User: An arginine on a helix of the target, Arabidopsis thaliana glutathione S-transferase TCHQD, meets both CDR1 and CDR3 of this nanobody binder. What surrounds it?

Target: MQLYHHPYSIDSQRVRLALEEKGIDYTSYHVNPITGKHMDPSFFRMNPNAKLPVFRNGSHIILDTIEIIEYLERIAEVSSGIEDATFNREVVEWMRKIREWESKLFTLAHIPDNRRLYVSKFLRMVVIARMAESPDLASAYHRKLREAYDTEDKLKDPGALRRSKDHLLRLLDEVETKLEGTTYLAGNEFSMADVMLIPVLARLSLLDLEEEYISSRKNLAEYWALVRRRPSYKKVIGRYFNGWRKYATLVKTWMFVRVRSLLRKY

Starting binder: QVQLQESGGGLVQPGGSLRLSCAASGFTFSKYAMNWVRQAPGEGREWVSSISSSGGHTYYADSVKGRFTIARDNVKNTLYLLMDSLKSDDTAVYYCARDFRYTNYYKPEFDSWGQGTQVTVSS

A model of the two together, with the target as the first chain:
């Protein structure tokens, strides 16, 4: 089983948490989306939406995060003879609800404009170069270029940013209320609903927003402390969010983008 | 309010073709696995085909493999069934049905149904 992902991608973290919690072995391939590696033609042919993660098991390629999770749940049930009691309607409804919050707009709104625009310009130039190199993929690359401009327009709209924040607040309030009665999001046992939520909380931690969004909610704060002790969290997220690795990744990514821009080699 | 409306049924001769459509509204179509189910006169409902929420994976009952093709358009919120090489045994009311899941790796559990469209194959 193969996974193409990035350690700081929310959906990549979701799939990796699912794999680790189920004890499923996989081969990890890192693809840094800020460097534009996910736009390389060979990767793009496999994944025309250029989104991470990409999961492969033989000829079976799955591009949707929740479809991957449902596949992994089925594999684990077949392998162990476990009934699907942990994967039910409530779990799917939570997964759907948590996914509806658009983390990309929220994350980008917390990055300084000059840095964000510099990287955005670099990525648009990468897309333009790939369109010229691979005419058979041009319509798919053009779609990605339009998506980049649409995102930039939303970042100029204070109403869109406010709606994204209000959506997150409503989601976390629902989670806070649910956690009053249960240890985990879909009951007293860890489920794939928690796998969907944990990377959202980790993103808030990465953005230094724990106090505003997590610590202000008693049950959510206790939950956050609990799930960070899980071996899967430490391996998938904690390892990459603490200390030297975070800063090394940032420096390498920034140097790559700067050098490629100066050399005009996209 | 979930709404599913089938169309494209009709009368055809054996060996003919039909394309069924199902217009979906009242929910986020791209977040659900979709199915075709049929009911012959005097018989129970028979699952025909499934497609994952993204359209990436398709599944078929053995009785229709190689003859039927399921597809979806998540921009137009429409489910399709292309039926080729039709037989008299394919005569049924065809229903569009929604699963609460994103894919069909589990046994289908339908939570919403359309009104159905009649397909009649007669010689």
């Amino acid at each position: 089983m193969q996974l193409y992902h990035h350690p700081y991608s929310i959906d990549s973290q979701r799939v990796r948490l699912a794999l680790e919690e189920k004890g499923i072995d996989y081969t990890s391939y890192h693809v840094n989306p800020i460097t534009g590696k996910h736009m390389d033609p060979s990767f793009f042919r496999m994944n025309p939406n250029a989104k991470l993660p990409v999961f492969r098991n033989g000829s079976h390629i799955i591009l949707d995060t929740i479809e991957i999770i449902e596949y992994l749940e089925r594999i684990a049930e077949v392998s162990s003879g476990i009934e699907d009691a942990t994967f039910n309607r409530e779990v799917v409804e939570w997964m759907r609800k948590i996914r509806e919050w658009e983390s990309k707009l929220f994350t980008l709104a917390h990055i300084p404009d000059n840095r964000r625009l510099y990287v955005s310009k670099f990525l648009r130039m990468v897309v333009i170069a790939r369109m010229a190199e691979s005419p058979d993929l041009a319509s798919a690359y053009h779609r990605k270029l339009r998506e980049a401009y649409d995102t930039e327009d939303k970042l100029k709209d204070p109403g869109a940013l406010r709606r994204s924040k209000d959506h997150l607040l409503r989601l976390l309030d629902e989670v806070e209320t649910k956690l009053e009665g249960t240890t985990y999001l879909a009951g007293n046992e860890f489920s794939m609903a928690d796998v969907m939520l944990i990377p959202v909380l980790a993103r808030l931690s990465l953005l230094d927003l724990e106090e505003e969004y997590i610590s202000s909610r008693k049950n959510l704060a206790e939950y956050w402390a609990l799930v960070r002790r899980r071996p899967s969290y430490k391996k998938v997220i904690g390892r990459y969010f603490n200390g030297w690795r975070k800063y090394a990744t940032l420096v390498k990514t920034w140097m790559f983008v700067r050098v490629r821009s100066l050399l005009r080699k996209y | 309010q979930v709404q599913l409306q089938e169309s494209g049924g009709g009368l055809v001769q054996p060996g003919g073709s039909l394309r069924l459509s199902c217009a979906a509204s009242g929910f986020t179509f791209s977040k659900y696995a979709m199915n075709w189910v049929r009911q012959a006169p005097g018989e129970g409902r028979e699952w025909v085909s499934s497609i994952s929420s993204s359209g990436g994976h398709t599944y078929y009952a053995d009785s229709v493999k190689g003859r039927f093709t399921i597809a979806r358009d998540n921009v137009k919120n429409t489910l399709y069934l292309l039926m080729d090489s039709l037989k008299s045994d394919d005569t049924a009311v065809y229903y569009c049905a929604r699963d609460f899941r994103y894919t069909n790796y589990y046994k289908p559990e339908f939570d919403s149904w359309g009104q159905g469209t009649q397909v009649t194959v007669s010689s």

Expert: That is target Arg96, numbering each chain sequentially rather than by an antibody scheme. The mostly helical site also includes Glu67, Glu70, Arg89 and Val92. Every structure and binding effect here is computed, and none is measured. Each design is compared with the template, the best design so far.

User: Binder Phe100 in CDR3 rests against target Asn88, Arg89 and Val92, with a backbone hydrogen bond to Arg96. Is F100Q bad news for binding?

Expert: Yes, predicted binding suffers badly. No reliable pose emerges, so the new contacts are unknown. Polar glutamine probably cannot replace the ring's hydrophobic packing.

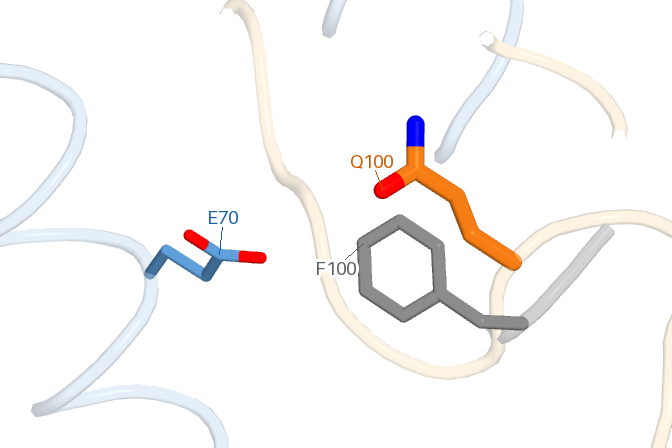
F100Q near target Glu70, with the old binder laid onto the new pose, the old side chain gray, the new one orange and the target blue. Only one of the repeated predictions is pictured each time, with dashes for its possible hydrogen bonds; the description keeps to bonds found in a majority of the models.

User: Binder Thr103 touches target Glu67 and Glu70, making a backbone hydrogen bond to the latter. Is T103N a gain, a loss or neutral?

Expert: A large predicted loss. The binder cannot be placed with confidence. Asparagine's longer amide may fit poorly against the two glutamates.

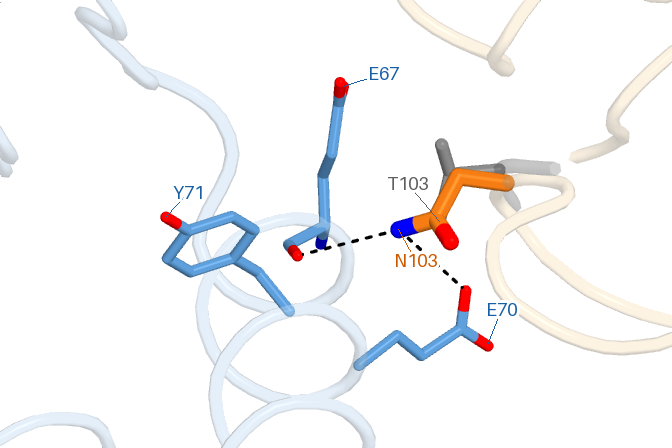
T103N with target Glu67, Glu70 and Tyr71.

User: Binder Asp111 in CDR3 forms a salt bridge with target Arg89. Describe the change in predicted affinity from D111Y.

Expert: Predicted affinity falls sharply, and the pose is uncertain. Losing the charge that pairs with Arg89 is a likely cause, though tyrosine's bulk could contribute.

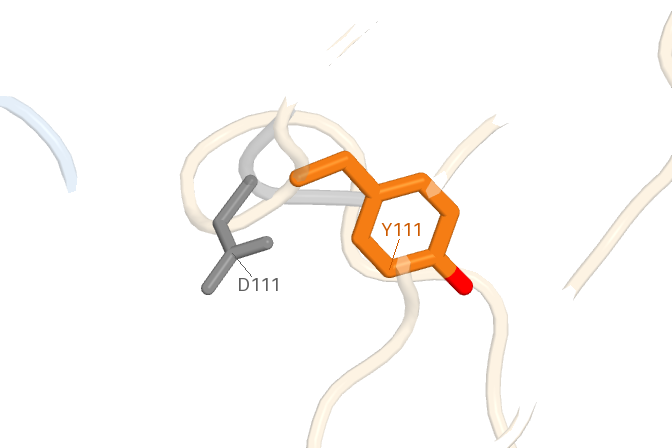
D111Y, with the old binder laid onto the new pose and no target residue close enough to draw.

User: How does T103S look, replacing that same binder threonine beside target Glu67 and Glu70?

Expert: Promising: modelled binding improves, and this becomes the template. Serine keeps threonine's contacts and adds a hydrogen bond to Glu70, perhaps because its hydroxyl turns more freely without the neighboring methyl. Elsewhere, binder His57 loses its hydrogen bond to target His60, and binder Tyr102 leaves target Val92.

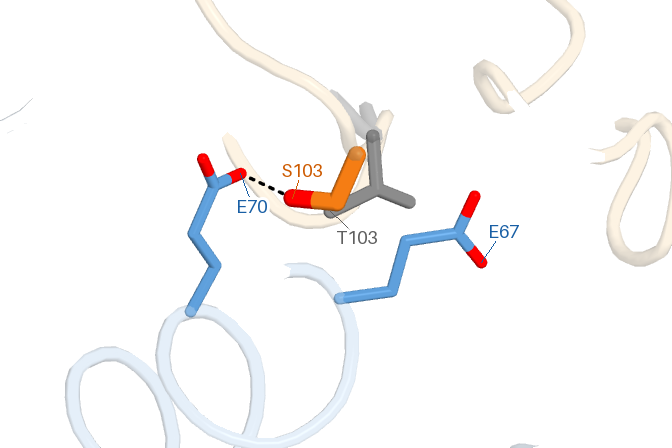
T103S with target Glu67 and Glu70.

User: Binder Lys31 in CDR1 has packing and a backbone hydrogen bond with target Arg96, plus a salt bridge to target Glu100. Binder Phe100 lies against target Arg89 and Val92. Tag K31A with F100E as better, worse or a tie.

Expert: Worse, by a wide predicted margin, with no dependable pose. The substitutions are not separated here, but the glutamine result suggests that a polar replacement for Phe100 is costly.

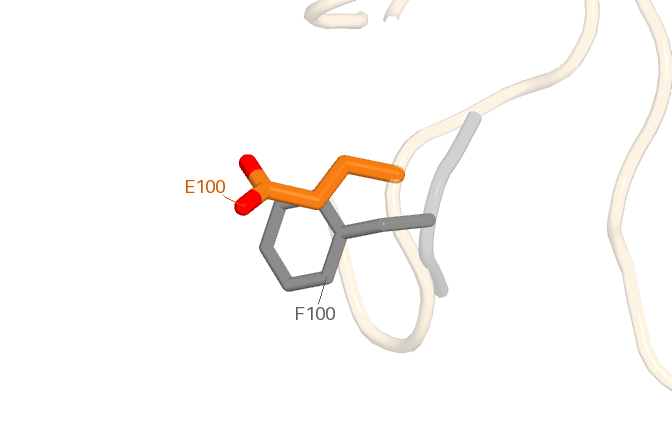
F100E, with the old binder laid onto the new pose and no target residue within drawing range.

User: Binder Tyr102 contacts target Ile66 and Arg96, with a backbone hydrogen bond to Glu70. Binder Tyr105 hydrogen-bonds to target His60 and lies against it, Ile62, Tyr71 and Arg74. Should Y102E with Y105I bind worse than the template?

Expert: Yes, it is expected to bind far worse. The model settles on no convincing arrangement. Removing both rings probably strips away broad packing, although neither substitution can be blamed individually.

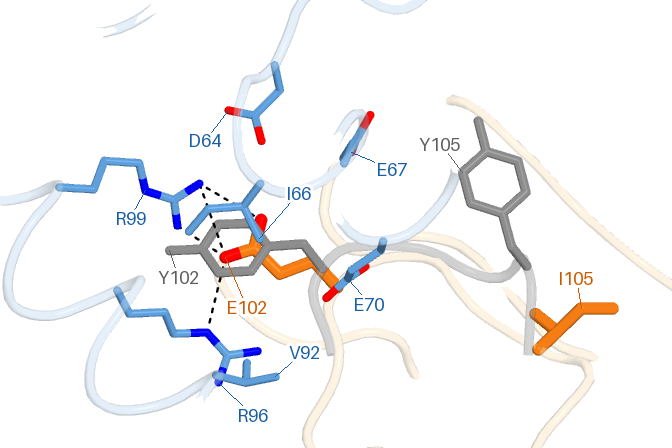
Y102E and Y105I with target residues including Ile66, Glu70 and Arg96.

User: Binder Lys31 still meets target Arg96 and Glu100. Binder His57 in CDR2 touches target His60 and Ile62 and hydrogen-bonds to the Ile61 backbone. Is K31A with H57T bad news?

Expert: No, good news: predicted binding rises greatly, and both substitutions join the template. Ala31 keeps the Arg96 contacts without the salt bridge, while Thr57 only grazes His60. These thinner contacts do not explain the gain. Removing a positive charge beside Arg96 might help, but either substitution could be responsible.

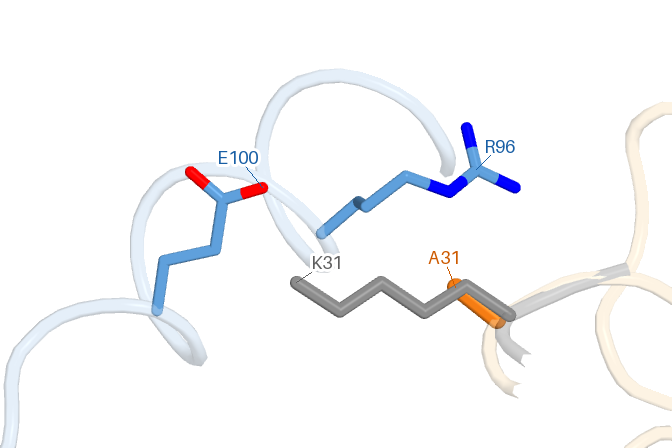
K31A with target Arg96 and Glu100.

User: Binder Phe100 still sits on target Arg89 and Val92. Label F100M as gain, loss or neutral.

Expert: A slight computed loss. Methionine keeps Arg89 and the backbone bond to target Arg96, but trades Val92 for target Phe87. Binder Glu109 replaces binder Tyr106 against Phe87, and binder Arg101 leaves target Glu70. A flexible hydrophobic chain seems to do most of a ring's work.

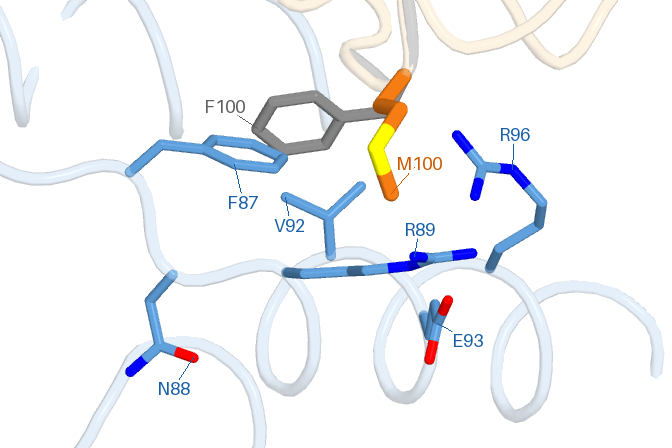
F100M with target residues including Phe87, Arg89, Val92 and Arg96.

User: In the template, binder Arg101 leans on target Glu70. What does R101H do to predicted affinity?

Expert: Predicted affinity falls. Histidine merely brushes target Glu70, Phe87 and Arg96, although binder Phe100 gains target Glu93, and binder Tyr106 gains target Glu70 and Ala85. The shorter side chain may reach the glutamate poorly in this template.

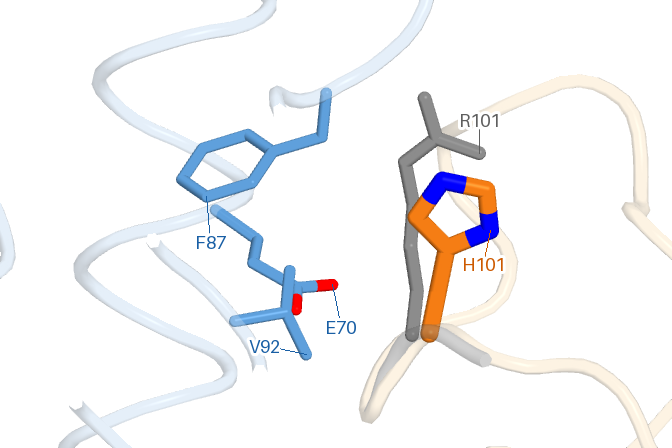
R101H with target Glu70, Phe87 and Val92.

User: How does F100Y look, adding a hydroxyl to the binder's ring beside target Arg89 and Val92?

Expert: Unremarkable, with predicted binding about unchanged, so the template stays. Tyrosine retains the old contacts, touches target Phe87 and hydrogen-bonds to its backbone. Binder Tyr106 also gains contacts with target Glu70 and Ala85. The ring apparently matters more than these additions.

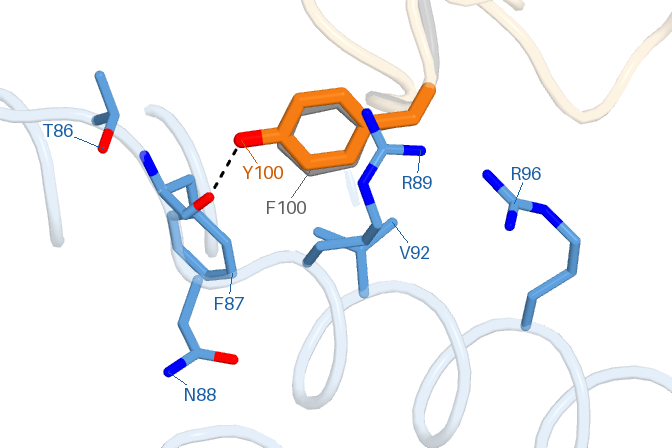
F100Y with target residues including Phe87, Arg89 and Val92.

User: Tag F100W, at that same binder position over target Arg89 and Val92, as better, worse or a tie.

Expert: Better, slightly, in the prediction, and it becomes the template. Tryptophan preserves the packing and the backbone bond to target Arg96 while also reaching target Asn88. Its larger ring plausibly covers the patch more fully.

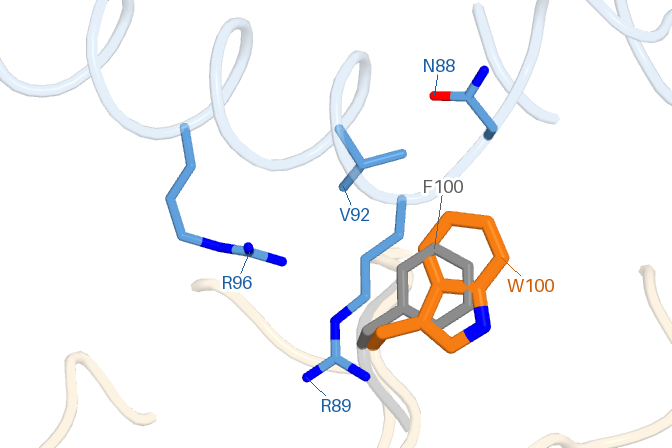
F100W with target Asn88, Arg89, Val92 and Arg96.

User: With Trp100 next to it, binder Arg101 still touches target Glu70. Should R101H bind worse than this template?

Expert: No, it is predicted to bind about the same, and Arg101 stays. Histidine now holds the Glu70 contact, which binder Tyr106 also gains. Keeping that contact may matter more than charge, and the substitution's cost appears to depend on its neighbor.

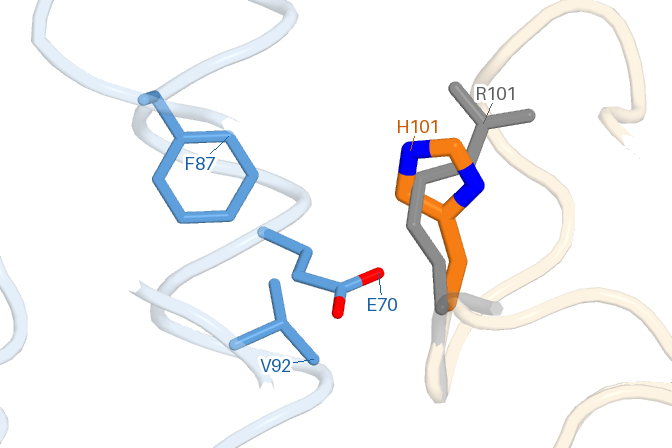
R101H in the Trp100 template, with target Glu70, Phe87 and Val92.

User: Binder Ala31 sits against target Arg96 and makes a backbone hydrogen bond to it. Is A31W bad news?

Expert: Yes, modelled binding suffers. Trp31 touches target Arg96 and Glu100 and hydrogen-bonds to the latter, but binder positions 31 and 100 both lose their backbone bonds to Arg96. The bulk probably disturbs that arrangement, outweighing a new bond from binder Tyr102 to Arg96 and closer contact between binder Thr57 and target His60.

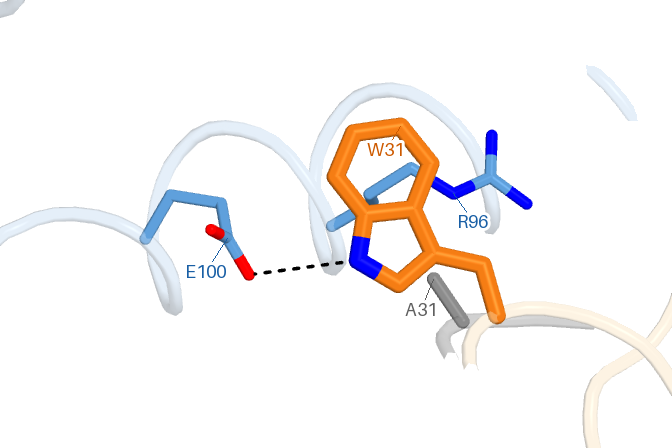
A31W with target Arg96 and Glu100.

User: Binder Trp100 covers target Asn88, Arg89 and Val92, while binder Arg101 meets target Glu70. Is W100D with R101Y a gain, a loss or neutral?

Expert: A large predicted loss, without a trustworthy pose. The effects cannot be separated, but the result fits those of the other designs with a polar, nonaromatic residue at binder position 100.

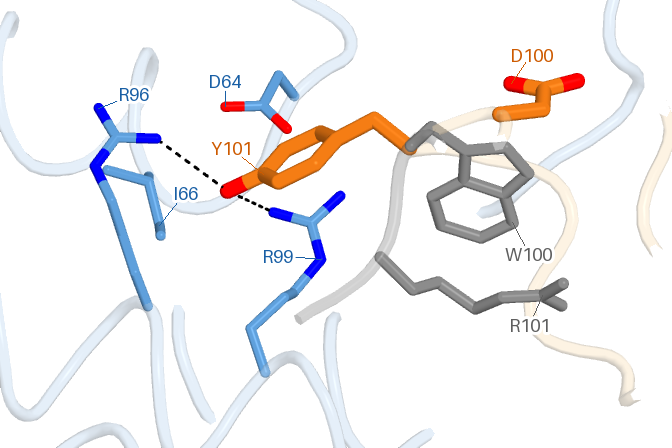
W100D and R101Y near target Asp64, Ile66, Arg96 and Arg99, with the old binder laid onto the new pose.

User: Which design ranks best overall?

Expert: The one carrying K31A, H57T, F100W and T103S. It is predicted to bind far better than the start, with a confidently modelled interface.

Final binder: QVQLQESGGGLVQPGGSLRLSCAASGFTFSAYAMNWVRQAPGEGREWVSSISSSGGTTYYADSVKGRFTIARDNVKNTLYLLMDSLKSDDTAVYYCARDWRYSNYYKPEFDSWGQGTQVTVSS

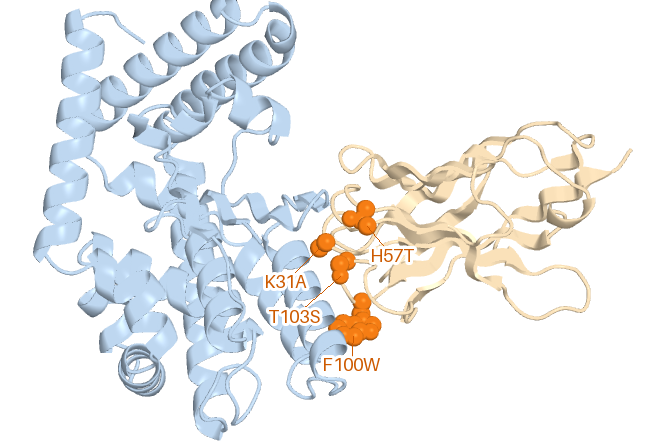
The final complex, with the target pale blue, the binder pale orange and side chains that differ from the start as orange spheres.

User: What does this target want from a binder?

Expert: The predictions favor an interface led by CDR3. Binder position 100 suits an aromatic ring over target Arg89 and Val92, with tryptophan narrowly ahead, and position 103 suits a small serine that bonds to target Glu70. They favor keeping binder Asp111 opposite target Arg89, along with binder Tyr102 and Tyr105, tested only together. At binder position 101, arginine matches or beats histidine.

In CDR2, binder Ser52, Ser53 and Ser54 hydrogen-bond to target Glu67, though no substitution tests them. In CDR1, binder Ala31 and Tyr32 hold target Arg96, and Ala31 with Thr57 is favored as a pair.

On the binder, the predictions argue against polar, nonaromatic residues at 100, asparagine at 103, tyrosine at 111 and tryptophan at 31. Extra contacts alone do not ensure better predicted binding.